# Substitutions in a minibinder against Desulfovibrio acylphosphatase

The target was an acylphosphatase from an unclassified Desulfovibrio.

Target sequence: MPEARRCIVEGLVQGVAFRAFSRDKARSLGLSGFVRNLPDGRVETVFSGTPGAMDEFERWLGEEGSPYGRVSRITCAPYSLPDGLLGFEIRF

Starting binder: MSLFSYFIEKARAIFLRFLKEAKDQGLISEEKYERVRKNEIFVRYISRLIASGMELEEVAEYI

Here is the predicted structure of the unmutated complex.
């Protein structure tokens, strides 16, 4: 299975286009995966690609994100993606 | 009022109505509805996207 990371993002991250900016950023880095809003107000993202691309996305999630929001905490861990995920999509 | 400003004002009204309908349908919480509609900078950003042709279906991706 391809190596991936799962990050949980906390802060002002829903209702600020965070998922849209994340999709654009992840796609620009050639990452596969998804981003979705959690019912508790957090955002979950799972992403896979080269180690450098994953490192940059993780940095971007924690340090930048949406210009209309503010990330207060990011918690990331290794994750195993199911086979067959291509591209990067917003999930509802 | 300029034509551009008129379209921006119409787009704003469309977005705010979309938010209220989503809240009334239980698709977003009251807290989220109030926070988003009061975020004037973000409302203006979405209004400009709608005025420039963003589909309402796509607006859900921004919330």

All structures here were predicted, and every binding outcome was computed from them rather than measured.

## Phe42 to Trp and Ala60 to Pro

Predicted binding fell sharply from the starting design, and the variant could not be placed reliably. Phe42, in the binder's third helix, had rested against target Gly15, Val16, Ala17 and Tyr68, where tryptophan may be too bulky. Proline could also have distorted the fourth helix, where Ala60 touched target Phe92 and made a backbone hydrogen bond to Arg19.

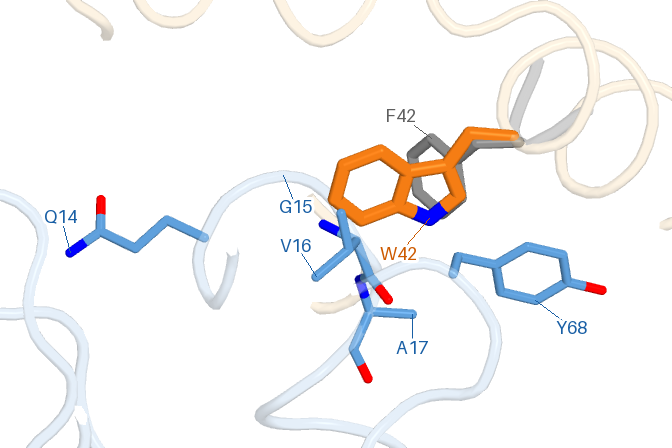
Phe42 to Trp, overlaid on the earlier pose near target Gly15, Val16, Ala17 and Tyr68, with the old side chain gray, the new orange and target residues blue. These views use one predicted model apiece and draw its polar contacts as dashes; a bond that most other predictions lack is treated as absent in the text.

## Lys32 to Arg and Phe42 to Tyr

This variant ranked far worse than the start, and its position on the target was uncertain. Lys32, in the second helix, had hydrogen-bonded to target Gln14. Arginine kept the charge and tyrosine added only a hydroxyl, so at least one position seemed sensitive to modest changes.

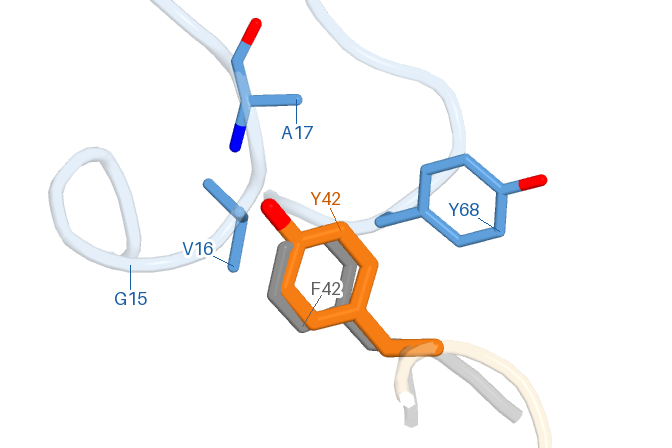
Phe42 to Tyr beside target Gly15, Val16, Ala17 and Tyr68.

## Arg35 to Asn and Tyr45 to Phe

The predicted effect was strongly negative. Binder Arg35 had reached from the second helix to target Leu12 and the Gln14 backbone, but the shorter asparagine made no lasting contact. In the third helix, Phe45 still met target Tyr68 but lost the tyrosine's contact with Phe21.

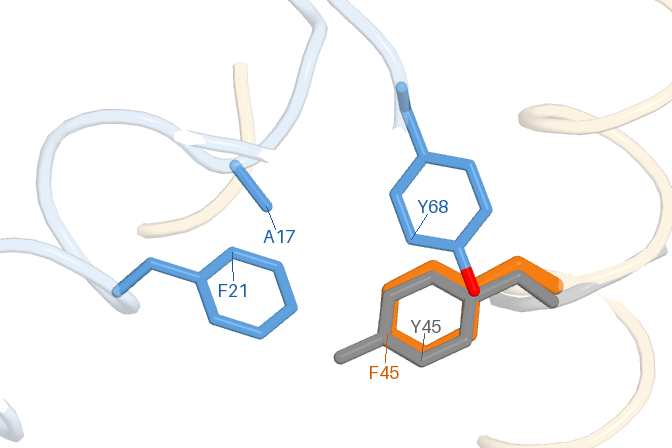
Tyr45 to Phe near target Ala17, Phe21 and Tyr68.

## Glu61 to Lys and Ile63 to Thr

Computed binding went down steeply. Lys61 still lay against target Ile90 and Phe92, but replaced a salt bridge to Arg23 with a probably repulsive positive charge, although binder Glu58 now paired with that arginine. Thr63, at the C-terminus, kept the main-chain hydrogen bond to target Gly15.

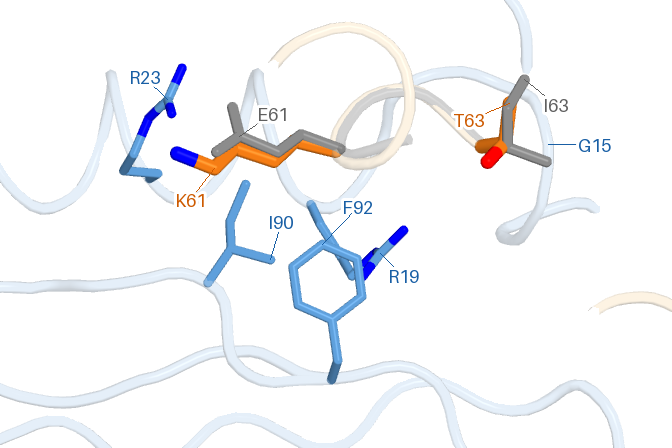
Glu61 to Lys and Ile63 to Thr with target Gly15, Arg19, Arg23, Ile90 and Phe92.

## Asn39 to Phe and Glu61 to Arg

These substitutions were predicted to diminish binding greatly, leaving no trustworthy model of the complex. Asn39, in a binder loop, had only grazed target Val16 and Tyr68. Phenylalanine may have crowded that spot, while Arg61 again brought positive charge to the position facing target Arg23.

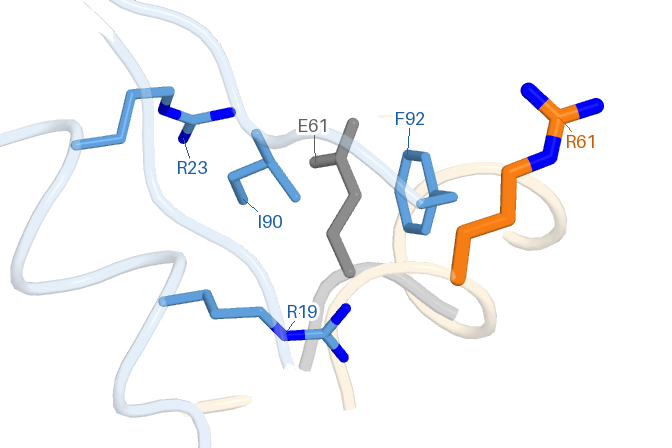
Glu61 to Arg near target Arg19, Arg23, Ile90 and Phe92.

## Arg35 to Phe and Ile63 to Leu

The pair ranked worse than the starting design. Phe35 touched target Leu12 and Val16 but could not supply arginine's hydrogen bond to the Gln14 backbone, a plausible cost. Leu63 kept the bond to target Gly15 and added one from its backbone to Asn37.

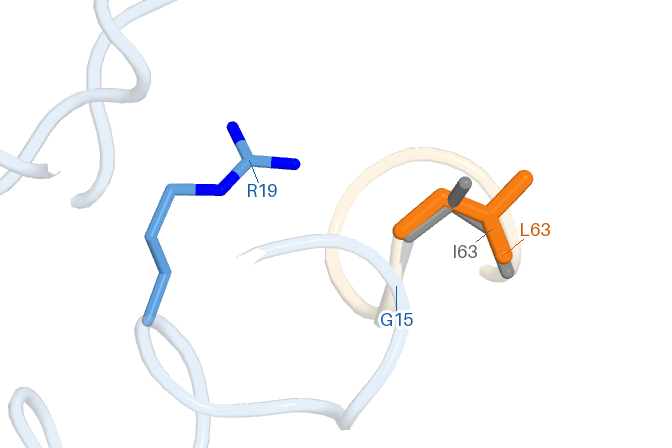
Ile63 to Leu beside target Gly15 and Arg19.

## Val36 to Asn and Tyr45 to Met

Predicted binding was much reduced, with no dependable placement. Binder Val36 had sat against target Gly15, and Tyr45 against target Phe21 and Tyr68. Making the first polar or taking the ring from the second could each have loosened the fit.

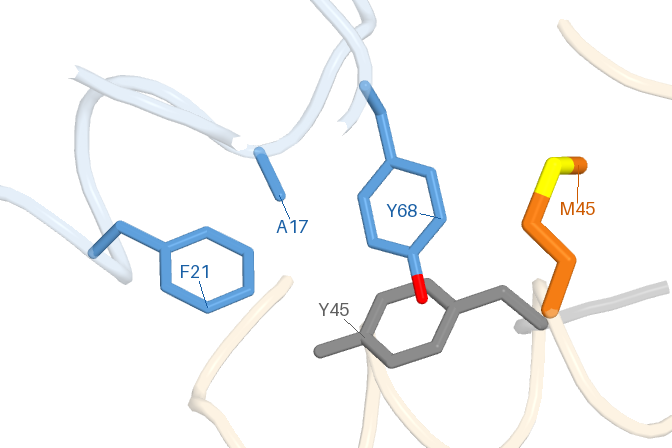
Tyr45 to Met near target Ala17, Phe21 and Tyr68.

## Glu31 to Ala and Ile63 to Leu

Computed binding went down, for reasons the contacts did not reveal. Neither residue at position 31, in the second helix, engaged the target consistently, and Leu63 both retained its bond to target Gly15 and nestled against it.

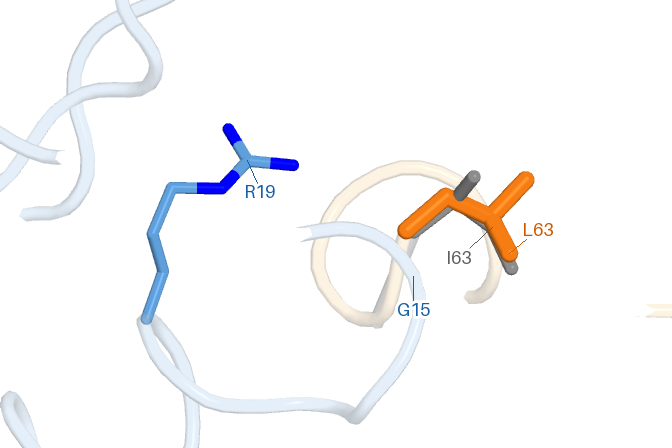
Ile63 to Leu next to target Gly15 and Arg19.

## Tyr62 to Glu and Ile63 to Arg

This variant ranked far below the start and had no convincing binding mode. Binder Tyr62 had lain against target Ala17 and Ala20, with a main-chain hydrogen bond to Ala17. Glutamate probably suited those alanines poorly, and Arg63 added positive charge near target Arg19.

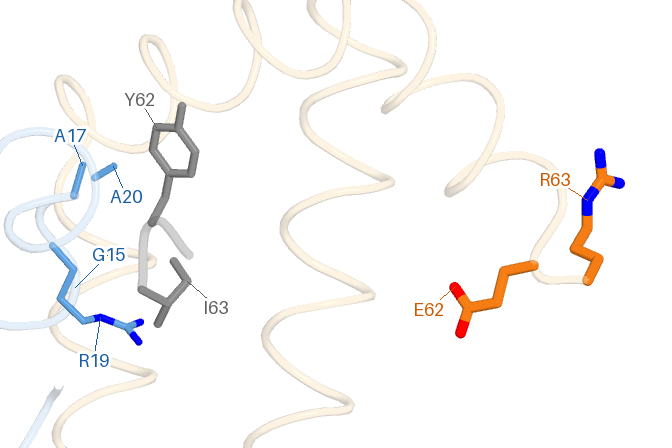
Tyr62 to Glu and Ile63 to Arg, overlaid on the earlier pose near target Gly15, Ala17, Arg19 and Ala20.

## Phe42 to Leu and Tyr62 to Trp

The predicted effect was large and negative, and the complex was left poorly defined. Both binder positions bordered target Ala17 and both stayed hydrophobic, suggesting that shape mattered as well. The starting binder remained the best design so far.

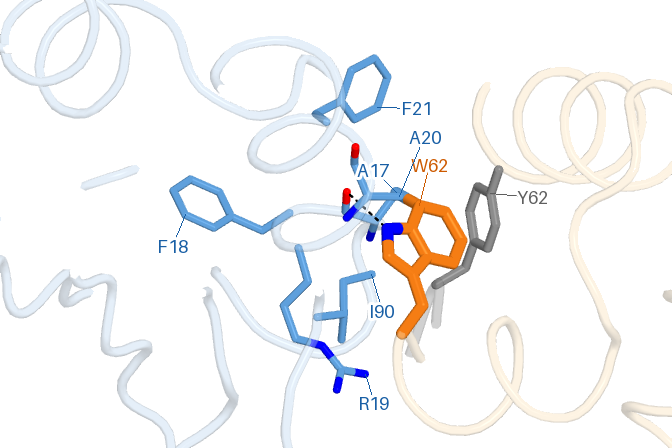
Tyr62 to Trp near target Ala17, Arg19, Ala20 and Phe21.

## Ile41 to Pro and Ile63 to Leu

Predicted binding improved, and both substitutions were carried forward. Pro41, early in the third helix, kept isoleucine's contact with target Tyr68, and nearby binder Asn39 gained a hydrogen bond to the Tyr68 backbone. Leu63 preserved the bond to target Gly15. Since Leu63 had appeared in poorer variants, proline settling the helix start was the likelier explanation, though it was never tested alone.

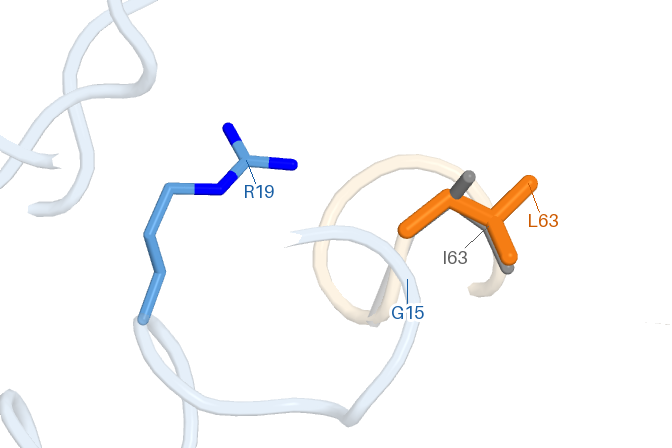
Ile63 to Leu with target Gly15 and Arg19.

## Glu21 to Ser and Ala60 to Leu

This pair was predicted to boost binding further and became the best design so far. Position 21, in the binder's first helix, had no regular contact before or after. Leu60 lost alanine's contact with target Phe92 but kept the backbone bond to Arg19, and the backbone of binder Glu61 now bonded to Arg19 too. That may have helped, but neither substitution could be credited separately.

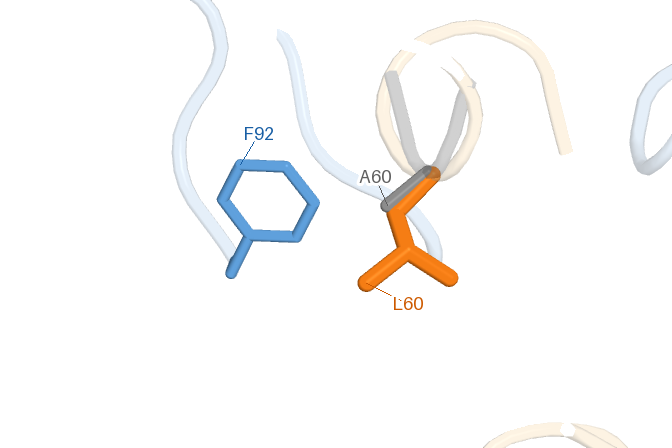
Ala60 to Leu near target Phe92.

## Val36 to Gly and Phe42 to Arg

Against the best design so far, computed binding plunged, and the binder's position became unclear. Glycine removed the side chain that had met target Gly15 and may have weakened the second helix. Arginine put a charge into phenylalanine's largely nonpolar site.

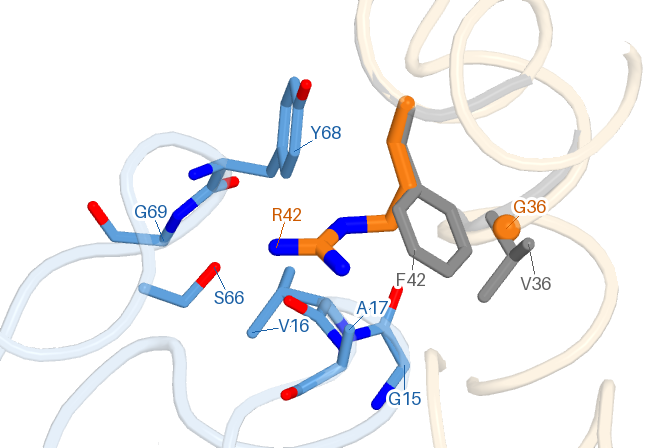
Phe42 to Arg and Val36 to Gly, overlaid on the earlier pose near target Gly15, Val16, Ala17 and Tyr68.

## Tyr62 to Trp and Leu63 to His

The variant ranked far worse, without a credible docked structure. These terminal residues had formed main-chain bonds to target Ala17 and Gly15. As in the earlier Trp62 variant, the larger ring may have displaced that segment, although histidine could have contributed.

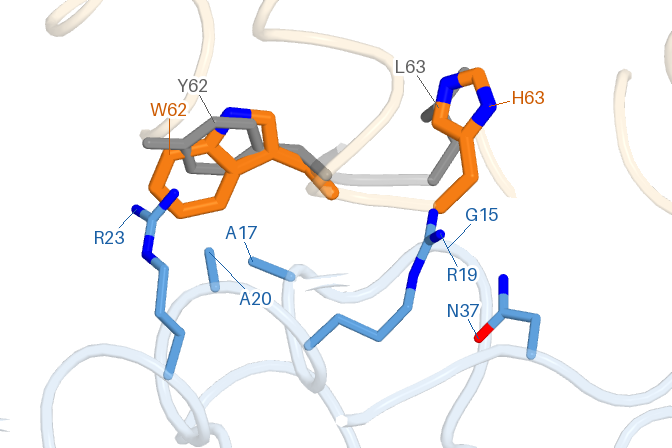
Tyr62 to Trp and Leu63 to His near target Gly15, Ala17, Arg19 and Ala20.

## Asn39 to Ser and Glu61 to Ala

Predicted binding was essentially unchanged, and the pair was not kept. Ser39 lost the bond to target Tyr68. Ala61 gave up target Arg23 and Ile90 while retaining Arg19 and Phe92, and binder Lys32 gained contact with target Gly15. Neither the Asn39 bond nor the salt bridge appeared essential here.

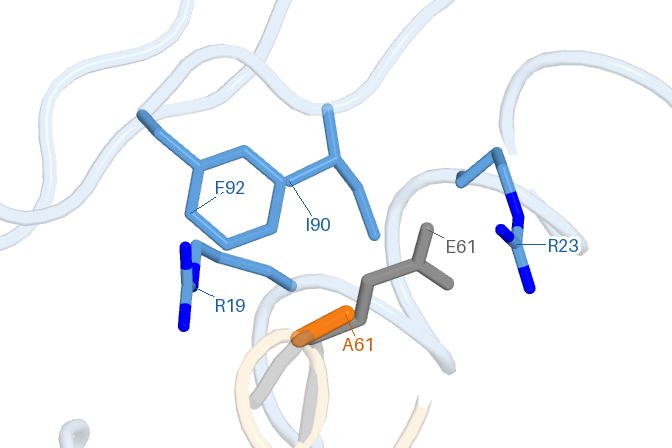
Glu61 to Ala with target Arg19, Arg23, Ile90 and Phe92.

## Lys32 to Trp and Leu60 to Met

The predicted effect was negative. Trp32 leaned on target Gln14 and Gly15 but lacked lysine's hydrogen bond. Met60 reached target Phe92 and the Leu63 backbone bonded to target Asn37, while binder Glu61 lost its backbone bond to Arg19. The lost bonds may have outweighed the gains.

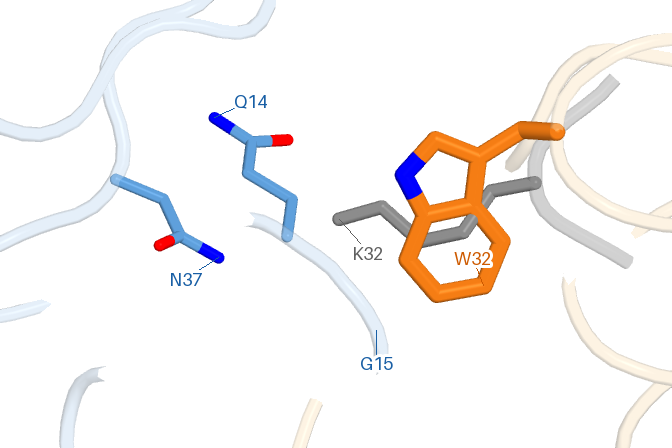
Lys32 to Trp beside target Gln14, Gly15 and Asn37.

## Phe42 to Tyr and Tyr45 to Leu

Computed binding dropped far below the best design so far. Tyr42 kept phenylalanine's contacts and added a hydrogen bond to the backbone of target Ala17. However, Leu45 held only target Tyr68, losing Phe21 as Phe45 had, and binder Asn39 lost its bond to Tyr68.

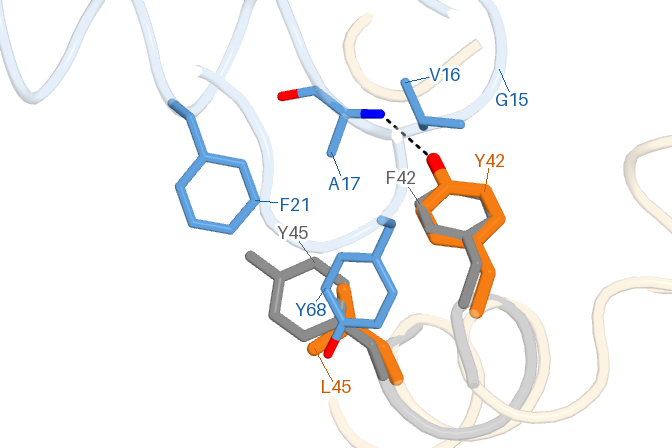
Phe42 to Tyr and Tyr45 to Leu with target Gly15, Val16, Ala17, Phe21 and Tyr68.

## Phe42 to Tyr and Glu61 to Asp

Predicted binding was greatly reduced. Tyr42 again bonded to target Ala17, while the shorter Asp61 kept target Arg19 and Ile90 but lost Arg23 and Phe92. Because the Ala61 variant had tolerated losing the salt bridge, suspicion fell on the Tyr42 hydroxyl, perhaps too tight a fit, though aspartate could not be excluded.

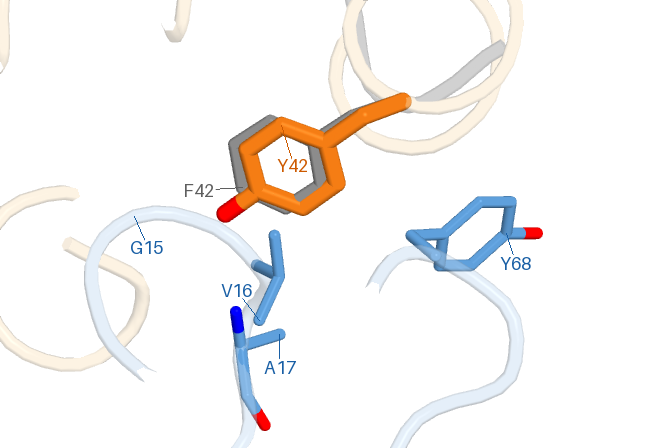
Phe42 to Tyr against target Gly15, Val16, Ala17 and Tyr68.

## What the predictions favored

The best design overall combined Glu21 to Ser, Ile41 to Pro, Ala60 to Leu and Ile63 to Leu. It ranked far better than the start, with a confidently predicted interface.

Final binder: MSLFSYFIEKARAIFLRFLKSAKDQGLISEEKYERVRKNEPFVRYISRLIASGMELEEVLEYL

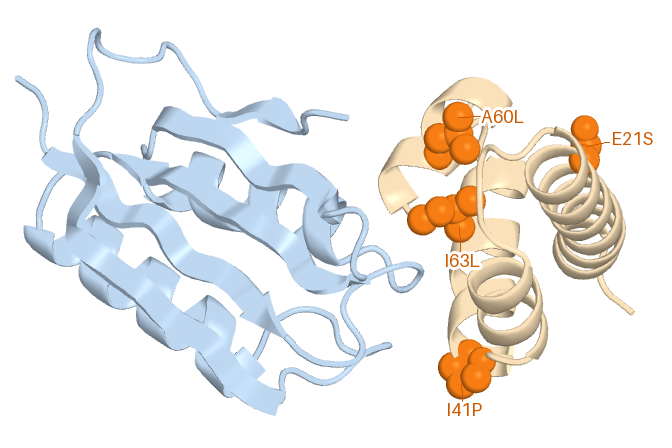
The final complex, with the target pale blue, the binder pale orange and the changed side chains as orange spheres.

Because substitutions came in pairs, preferences at single positions remained inferences. The predictions favored closely fitting aromatic rings on the binder: Phe42 against target Gly15 to Ala17 and Tyr68, Tyr45 across target Phe21 and Tyr68, and Tyr62 over target Ala17 and Ala20. Every variant replacing one of these ranked far worse.

Around them, the models preferred long, positively charged hydrogen-bond donors, Lys32 and Arg35, at target Gln14, nonpolar Val36 at target Gly15, and Pro41 beside target Tyr68. The backbone of binder residues 60 to 63 bonded to target Arg19, Ala17 and Gly15, with leucine at both ends of that stretch. Position 61 accepted glutamate or, alongside Ser39, alanine. The changes to avoid were a positive charge facing target Arg23, resizing the aromatic side chains, and trading hydrogen bonds to target Gln14 for hydrophobic bulk.